# Stepwise mutation of a minibinder against a Methanocella flavodoxin domain

The target is a flavodoxin domain-containing protein from Methanocella.

Target sequence: MKTIIVCVSESHGNTMKVAKAMAEVLDAPVVSPEEFDAGKAGEYDLIGLGSGIYKGKHHKSILELAEKLPEPDEEQDKSVFIFSTAGKGDINQHRHLNLIISKKGYRNAGEFICKGWDTAGLFKYIGGINKGLPNRAMIEQARDFAKTLRA

Starting binder sequence: QELEDMDAYELAGLLDDSIIVYYNPDTGSYVVRVKRSDSLYPISRVIGEDMVKEEYDVEVYEDGDYLYIDVFEENTADNLMLVLVALRRQQQ

Computed backbone of the complex, before any changes:
């Protein structure tokens, strides 16, 4: 199973820490949306899409990349997994990205959510929330999630 | 209970009555009201003004005694109250 992870990580590197842990388990490169050629998506069986959460959605560059993904051939078993880091992890914040990948015809292989150090938006006024997160235990949870994808 | 797991009403319960939250069914908003005498009033004005500037779905106004931040999205009200509780705790 050939895998690639597309990740946007700003500020504190929260999402990149998670992405790198999963990449080690999946034997996958981690690239930015700008580095990923959507026209070559067919080379991969599993594509990871992840970012922080901004106003209830993934980063716009992840959403834009997902819109550019080619529709898989009807006989291909192509999958996407979705991950995020946020100050207040909520699975509903994946809803918009899920709709995009579903309309394209990709199977949702799973979703991972993790709290992280968030100094954006309103949290800037208090110096952020969740300083020190993701911690080691949360990173191990990311590895455990990635192991479920190798089946 | 961690602050990030609480809704605006639960968070308001951690503050005294100089800062309250209520739902206004006529406008469909979560109203955050800050008394002018509260030590958080100046920063609350700044936050409210910035929320308007950043195009949050809010209406901000004052009378002689109170600042009102009418918040039309529930998650935004939760986050605002989390910030106000955290600011209060930083003063202590």
């Amino acid at each position: 199973m050939k895998t690639i992870i597309v990740c946007v990580s700003e500020s504190h590197g929260n999402t990149m820490k998670v992405a790198k842990a999963m990449a080690e388990v999946l034997d996958a490169p981690v690239v930015s949306p700008e580095e990923f050629d959507a026209g070559k998506a067919g080379e991969y069986d599993l594509i990871g899409l992840g970012s922080g959460i901004y106003k209830g959605k993934h980063h716009k560059s992840i959403l834009e990349l997902a819109e550019k993904l080619p529709e898989p051939d009807e006989e291909q078993d192509k999958s996407v997994f979705i991950f995020s880091t946020a100050g207040k992890g909520d699975i509903n914040q994946h809803r918009h990205l899920n709709l995009i990948i579903s309309k394209k015809g990709y199977r949702n292989a799973g979703e991972f959510i993790c709290k992280g150090w968030d100094t954006a938006g309103l949290f800037k006024y208090i110096g952020g929330i969740n300083k020190g997160l993701p911690n080691r235990a949360m990173i191990e949870q990311a590895r455990d999630f990635a192991k479920t994808l190798r089946a | 209970q961690e602050l990030e797991d609480m809704d605006a009403y639960e968070l308001a319960g951690l503050l005294d009555d100089s800062i309250i939250v209520y739902y206004n069914p006529d406008t469909g908003s979560y109203v955050v009201r800050v008394k002018r005498s509260d030590s958080l009033y100046p920063i609350s004005r700044v936050i409210g003004e910035d929320m308007v500037k950043e195009e949050y779905d809010v209406e901000v106004y004052e009378d002689g005694d109170y600042l009102y931040i009418d918040v039309f999205e529930e998650n935004t009200a939760d986050n605002l109250m989390l910030v106000l509780v955290a600011l209060r705790r930083q003063q202590q």

All structures and binding outcomes described here were computed, and none was measured.

## Step 1: E54K+N79D

In the starting binder, Glu54 in helix 2 only grazed the target's Lys55, while Asn79 in helix 3 rested against the target's Phe123. Mutating both left predicted binding about the same, and the starting design remained the current lead.

Asp79 kept the Phe123 contact and formed a salt bridge with the target's Lys88. Lys54 made a backbone hydrogen bond with Lys55 but sat near the target's Lys124, another positive charge. Attraction and repulsion may have cancelled out.

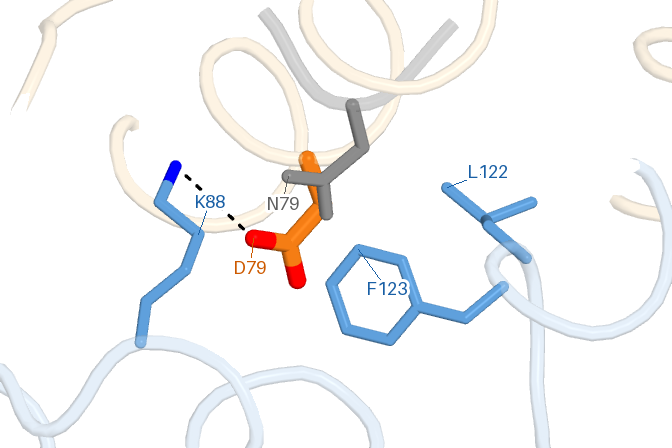
Close-up of N79D with Lys88, Leu122 and Phe123, showing the old side chain in gray, the new one in orange and target residues in blue. The close-ups each come from a single predicted structure, whose polar contacts are dashed; a bond that most other predictions lack is treated as absent in the text.

## Step 2: V46I+E54F

Two helix 2 residues at the fringe of the interface were replaced: Val46, which brushed the target's Tyr125, and Glu54, which brushed Lys55. Predicted binding was weaker, and the pair was dropped.

The variant could not be placed reliably on the target. A phenyl ring may suit this lysine-rich edge poorly, but the two effects could not be separated.

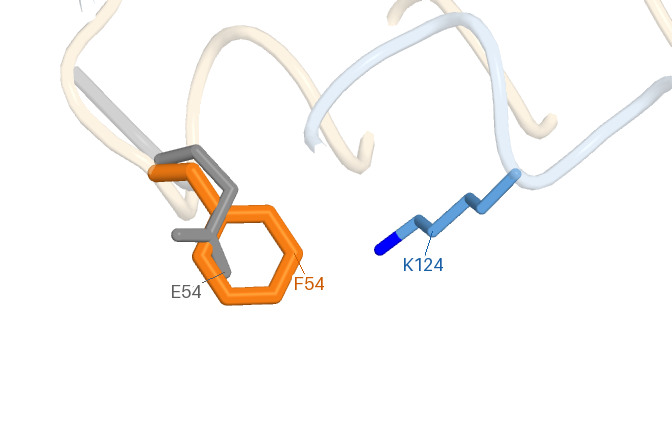
E54F beside the target's Lys124.

## Step 3: N79A

Asn79, the binder's contact with Phe123, was trimmed to alanine. This made no appreciable difference to predicted binding, so the current lead stood.

Ala79 still lay against the ring. Since asparagine, aspartate and alanine all made this contact, it probably did not depend on a particular polar group.

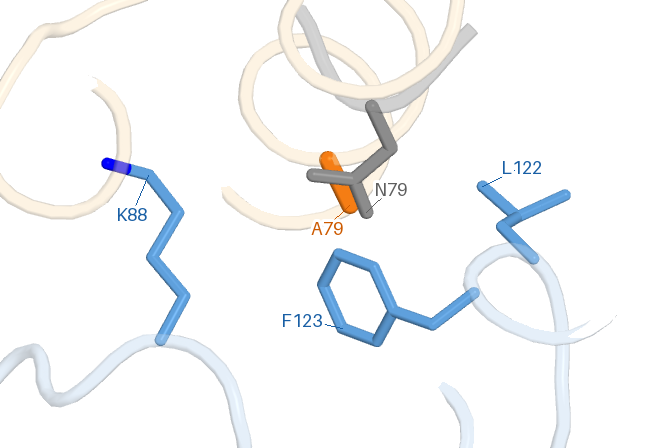
N79A with the target's Lys88, Leu122 and Phe123.

## Step 4: D50L

Asp50, in binder helix 2, both leaned on the target's Tyr125 and hydrogen-bonded to it. With leucine there, predicted binding became far weaker, and the mutation was rejected.

No trustworthy complex emerged. Leucine resembles aspartate in shape but its side chain cannot accept a hydrogen bond, which suggests that nonpolar contact alone was not enough here.

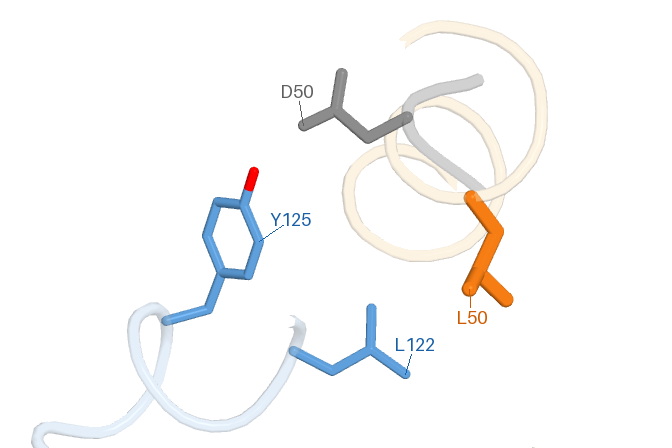
D50L next to the target's Leu122 and Tyr125.

## Step 5: D78P+L87P

Proline replaced two helix 3 residues: Asp78, in marginal contact with the target's Lys88, and Leu87, which sat against the target's Ile126. The variant was predicted to bind far more weakly and was discarded.

Its position on the target was uncertain. Proline lacks the backbone NH that helical hydrogen bonding needs, so either mutation could have distorted the helix. Losing the leucine may have added to the cost.

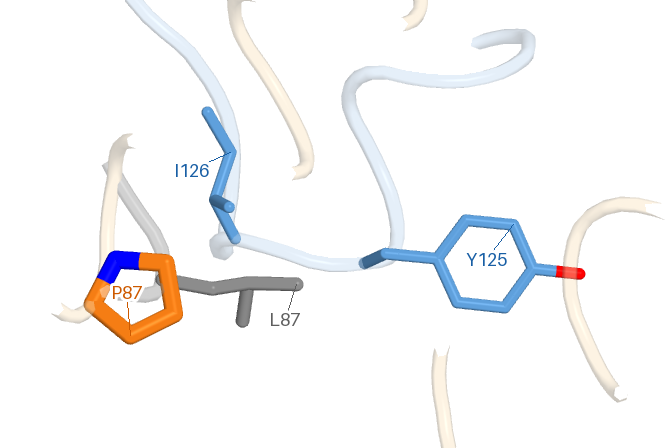
L87P near the target's Tyr125 and Ile126, with the variant superimposed on the earlier design's pose.

## Step 6: A86S

Ala86, another helix 3 residue touching Ile126, became serine. Predicted binding held about level, and the mutation was not kept.

Ser86 preserved the contact, so a small polar group appeared tolerable there. Elsewhere, the binder's Glu4 lost its salt bridge with the target's Lys115 at no evident cost.

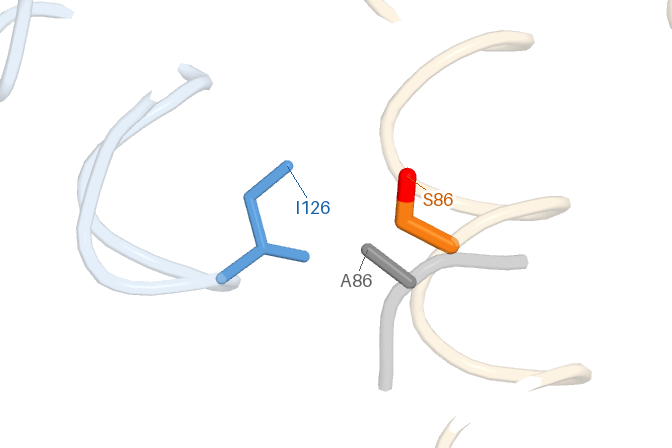
A86S against the target's Ile126.

## Step 7: Y56W

Tyr56, in a binder loop, made only glancing contact with the target's Gly121 and Leu122. Tryptophan in its place gave far stronger predicted binding, and this variant became the current lead.

Trp56 settled against Lys55, Gly121 and Leu122. The larger indole probably covered a surface that tyrosine could scarcely reach, helped by glycine's lack of a side chain. New salt bridges also joined the binder's Glu54 and Glu73 to the target's Lys124 and Arg95, respectively, and Glu4 gained a backbone hydrogen bond with Lys88.

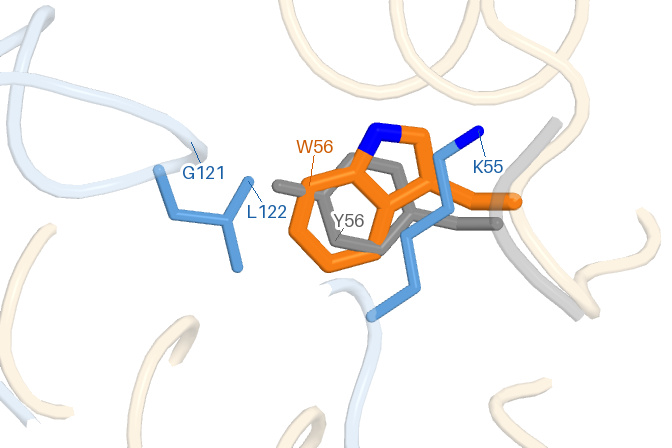
Y56W with the target's Lys55, Gly121 and Leu122, the old binder overlaid on the new pose.

## Step 8: E4S+M51I

In the current lead, the binder's loop residue Glu4 touched Lys115, formed a salt bridge with it and made the backbone bond to Lys88. Met51, in helix 2, lay against Leu122. The double mutant was about equal in predicted binding and was set aside.

Ser4 kept the backbone bond and replaced the salt bridge with a hydrogen bond, while the shorter Ile51 hardly reached Leu122. New contacts, including one from the binder's Glu73 to the target's Gly56, may have compensated.

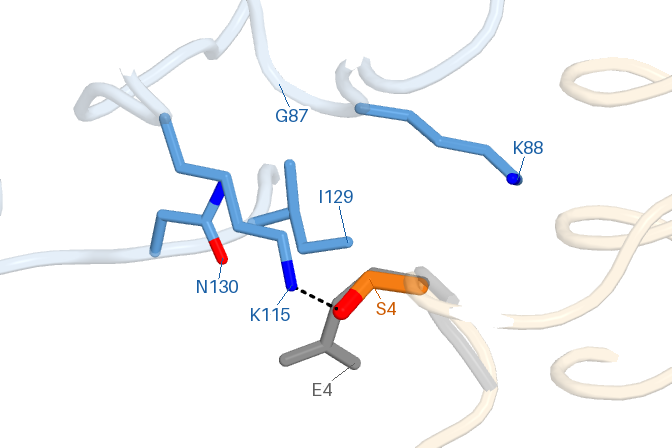
E4S among the target's Gly87, Lys88, Lys115, Ile129 and Asn130.

## Step 9: D7S+W56Y

The binder's Asp7, a loop residue with no lasting target contact, became serine, and Trp56, lying on Lys55, Gly121 and Leu122, reverted to tyrosine. Predicted binding was far weaker, so the current lead was retained.

Ser7 stayed clear of the target, and Tyr56 held only Lys55. The binder's Asn75 also lost its hold on the target's Gly56, and Glu4 its bond to Lys88. The smaller ring was the likelier cause, although a contribution from D7S could not be excluded.

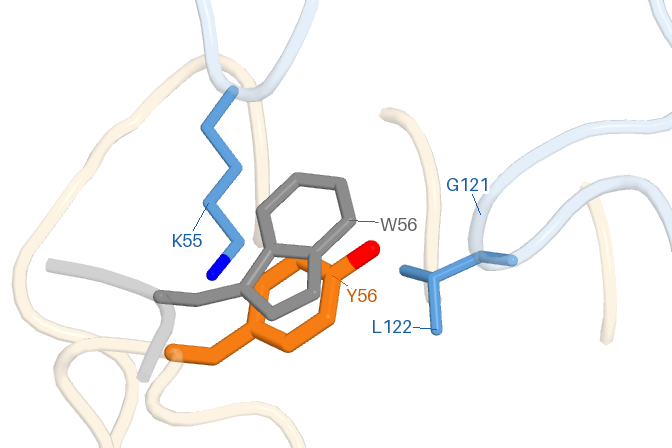
W56Y with the target's Lys55, Gly121 and Leu122.

## Step 10: E73M

Glu73, in a binder loop, formed a salt bridge with the target's Arg95 and a hydrogen bond with its His96. Substituting methionine made predicted binding far weaker, and glutamate stayed.

The modelling found no dependable binding arrangement. Methionine offers similar reach without a carboxylate, so the loss of those polar interactions was the probable reason.

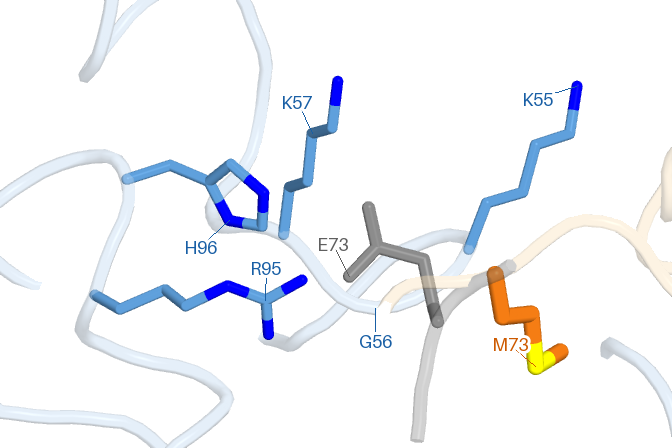
E73M near the target's Lys55, Gly56, Lys57, Arg95 and His96, with the variant overlaid on the earlier design's pose.

## Step 11: E73K

The same Glu73, partner of Arg95 and His96, was changed to lysine. Far weaker predicted binding followed, leaving the current lead in place.

Again the complex was poorly defined. Lysine would bring positive charge to an already basic patch, but neutral methionine had also fared badly, so the missing carboxylate was the simplest shared explanation.

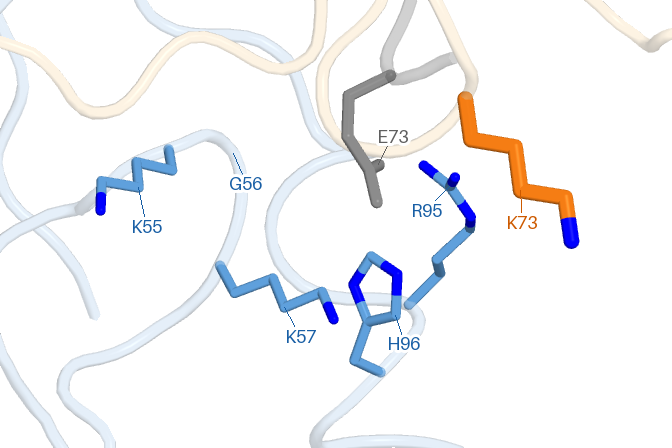
E73K, superimposed on the earlier design's pose, with the target's Lys55, Gly56, Lys57, Arg95 and His96.

## Step 12: D50Y

Tyrosine replaced the binder's Asp50, which touched and hydrogen-bonded to Tyr125. The prediction was for far weaker binding, and the variant was abandoned.

No reliable placement was obtained. Tyrosine can form hydrogen bonds, but its hydroxyl sits much farther from the backbone. Together with the leucine result, this pointed to a need for a short polar side chain, perhaps a charged one.

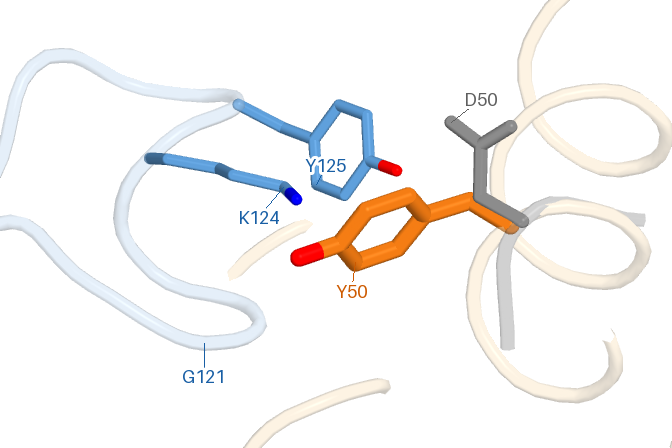
D50Y by the target's Gly121, Lys124 and Tyr125, with the variant placed on the earlier design's pose.

## Step 13: D78S

Asp78, in binder helix 3, sat near the target's similarly charged Asp90. Changing it to serine strengthened predicted binding, and D78S joined Y56W in the current lead.

Ser78 only skimmed Lys88 and Asp90, while Glu73 gained contact with Gly56. The benefit most likely came from relieving repulsion, since serine itself added little contact.

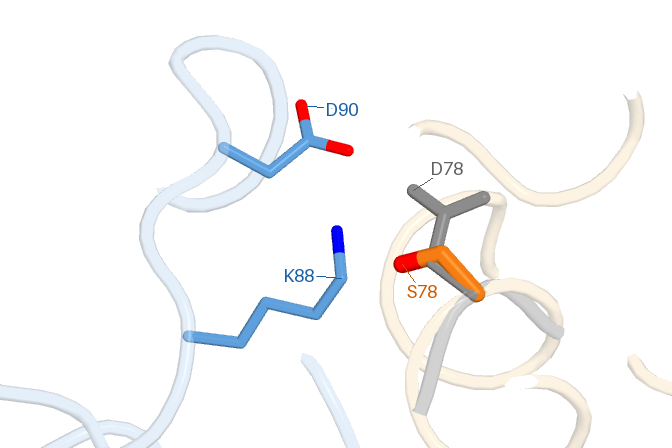
D78S with the target's Lys88 and Asp90.

## Step 14: W56Y

The binder's Trp56, still covering Lys55, Gly121 and Leu122, was returned to tyrosine, this time alone. Predicted binding weakened, and tryptophan was kept.

Tyr56 touched Lys55 and Leu122 but not Gly121. Contacts from the binder's Glu73 to the target's Gly56 and from its Leu82 to the target's Ile129 also disappeared. This supported the inference that the broader ring helped seat the whole binder.

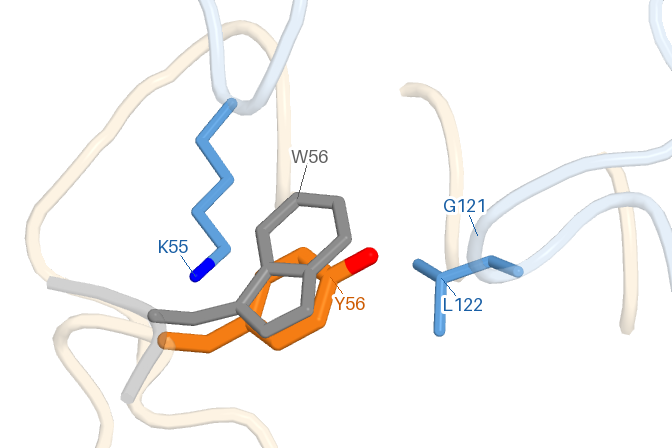
W56Y beside the target's Lys55, Gly121 and Leu122.

## Step 15: A86K+R89Q

Both mutations fell in helix 3, where Ala86 touched Ile126 and Arg89 had no consistent target partner. Together they gave stronger predicted binding and were carried into the current lead.

Lys86 lay against Ile126, plausibly through the nonpolar stem of its side chain, and Gln89 remained out of contact. Glu4 no longer rested on Lys115, nor Leu82 on Ile129. The contacts did not explain the gain, and neither mutation could be credited alone.

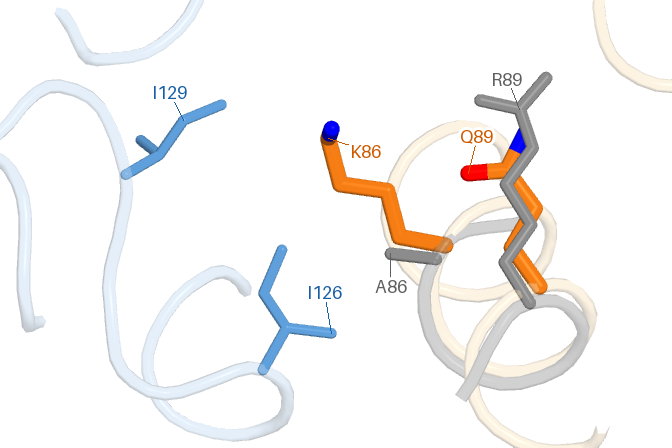
A86K+R89Q, with the target's Ile126 and Ile129.

## Step 16: D50N+K86Q

The binder's Asp50, bonded to Tyr125, became asparagine, and Lys86, against Ile126, became glutamine. Binding was predicted to be far weaker, so neither was adopted.

The variant had no well-defined position on the target. Position 86 had accommodated alanine, serine and lysine, whereas every variant lacking Asp50 had fared badly. That cast suspicion on the lost carboxylate, though D50N was not tested alone.

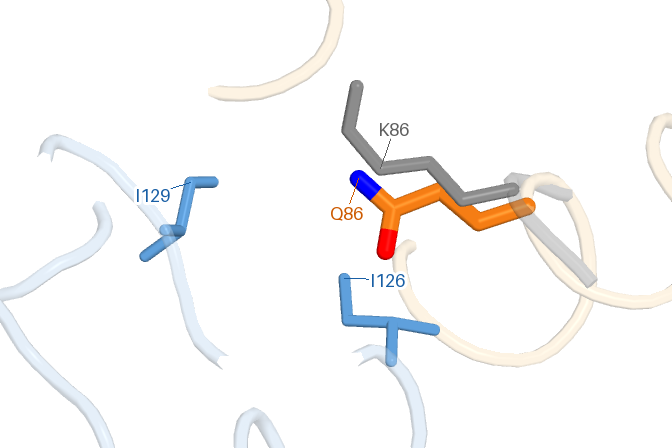
K86Q near the target's Ile126 and Ile129, with the variant overlaid on the earlier design's pose.

## Step 17: L82W

Leu82, in binder helix 3, nestled against Lys88 and Phe123. Enlarging it to tryptophan led to weaker predicted binding, and the current lead was unchanged.

Trp82 kept both partners and also reached Ile126 and Ile129, while Glu4 regained its salt bridge with Lys115. However, the binder lost the Asp5 salt bridge to Lys115, the Met6 backbone bond to Lys88 and the Glu73 contact with Gly56. The bulky ring may have gained local contact by displacing other parts of the interface.

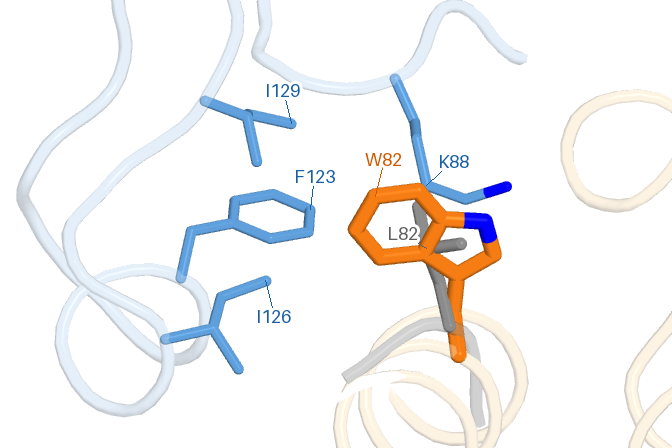
L82W among the target's Lys88, Phe123, Ile126 and Ile129.

## Step 18: I20S

Ile20, in the binder's first strand, had no persistent contact with the target. Serine there left predicted binding essentially unchanged and was not carried forward.

Ser20 likewise stayed away from the interface, which probably explained the neutral result. Glu4 lost its backbone bond to Lys88 without apparent penalty.

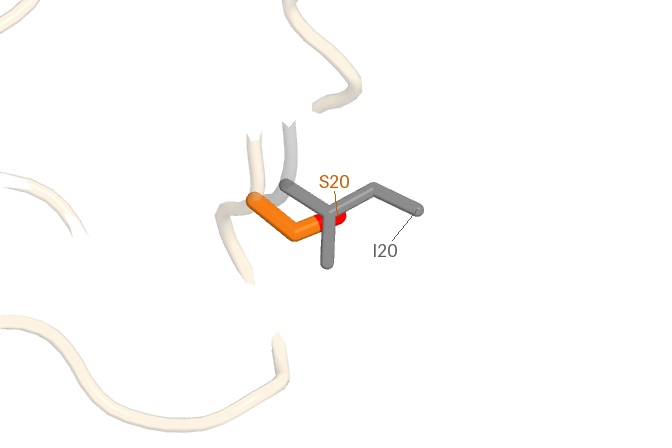
Close-up of I20S, with no target residue near enough to be drawn.

## The final design

The best design was the lead from step 15, carrying Y56W+D78S+A86K+R89Q. Its predicted binding was far stronger than that of the starting binder, and its interface was modelled with confidence.

Final binder sequence: QELEDMDAYELAGLLDDSIIVYYNPDTGSYVVRVKRSDSLYPISRVIGEDMVKEEWDVEVYEDGDYLYIDVFEENTASNLMLVLVKLRQQQQ

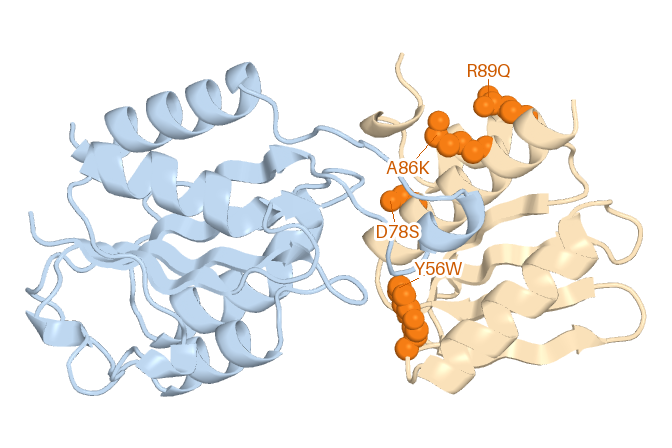
The whole final complex, with the target in pale blue, the binder in pale orange and side chains that differ from the start as orange spheres.

## What this target wants from a binder

The predictions favored a broad aromatic side chain at binder position 56, with tryptophan preferred over tyrosine against the target's Lys55, Gly121 and Leu122. They also favored two carboxylates: Asp50 facing the target's Tyr125, and Glu73 facing its Arg95 and His96. Position 78 did better with a small neutral residue than with an acid near the target's Asp90.

Around these, the binder's Ile47, Met51, Leu82, Val83 and Leu87 supplied nonpolar contact with the target's Leu122, Phe123, Tyr125 and Ile126. Binder Asp5 and Glu54 paired with target Lys115 and Lys124, and Glu74 and Asn75 added hydrogen bonds, though none of these was tested singly. Positions 4 and 79 appeared permissive, and Lys86 and Gln89 were favored as a pair.

The predictions argued against replacing Asp50 or Glu73, shrinking Trp56, putting prolines in helix 3, and enlarging Leu82 to tryptophan.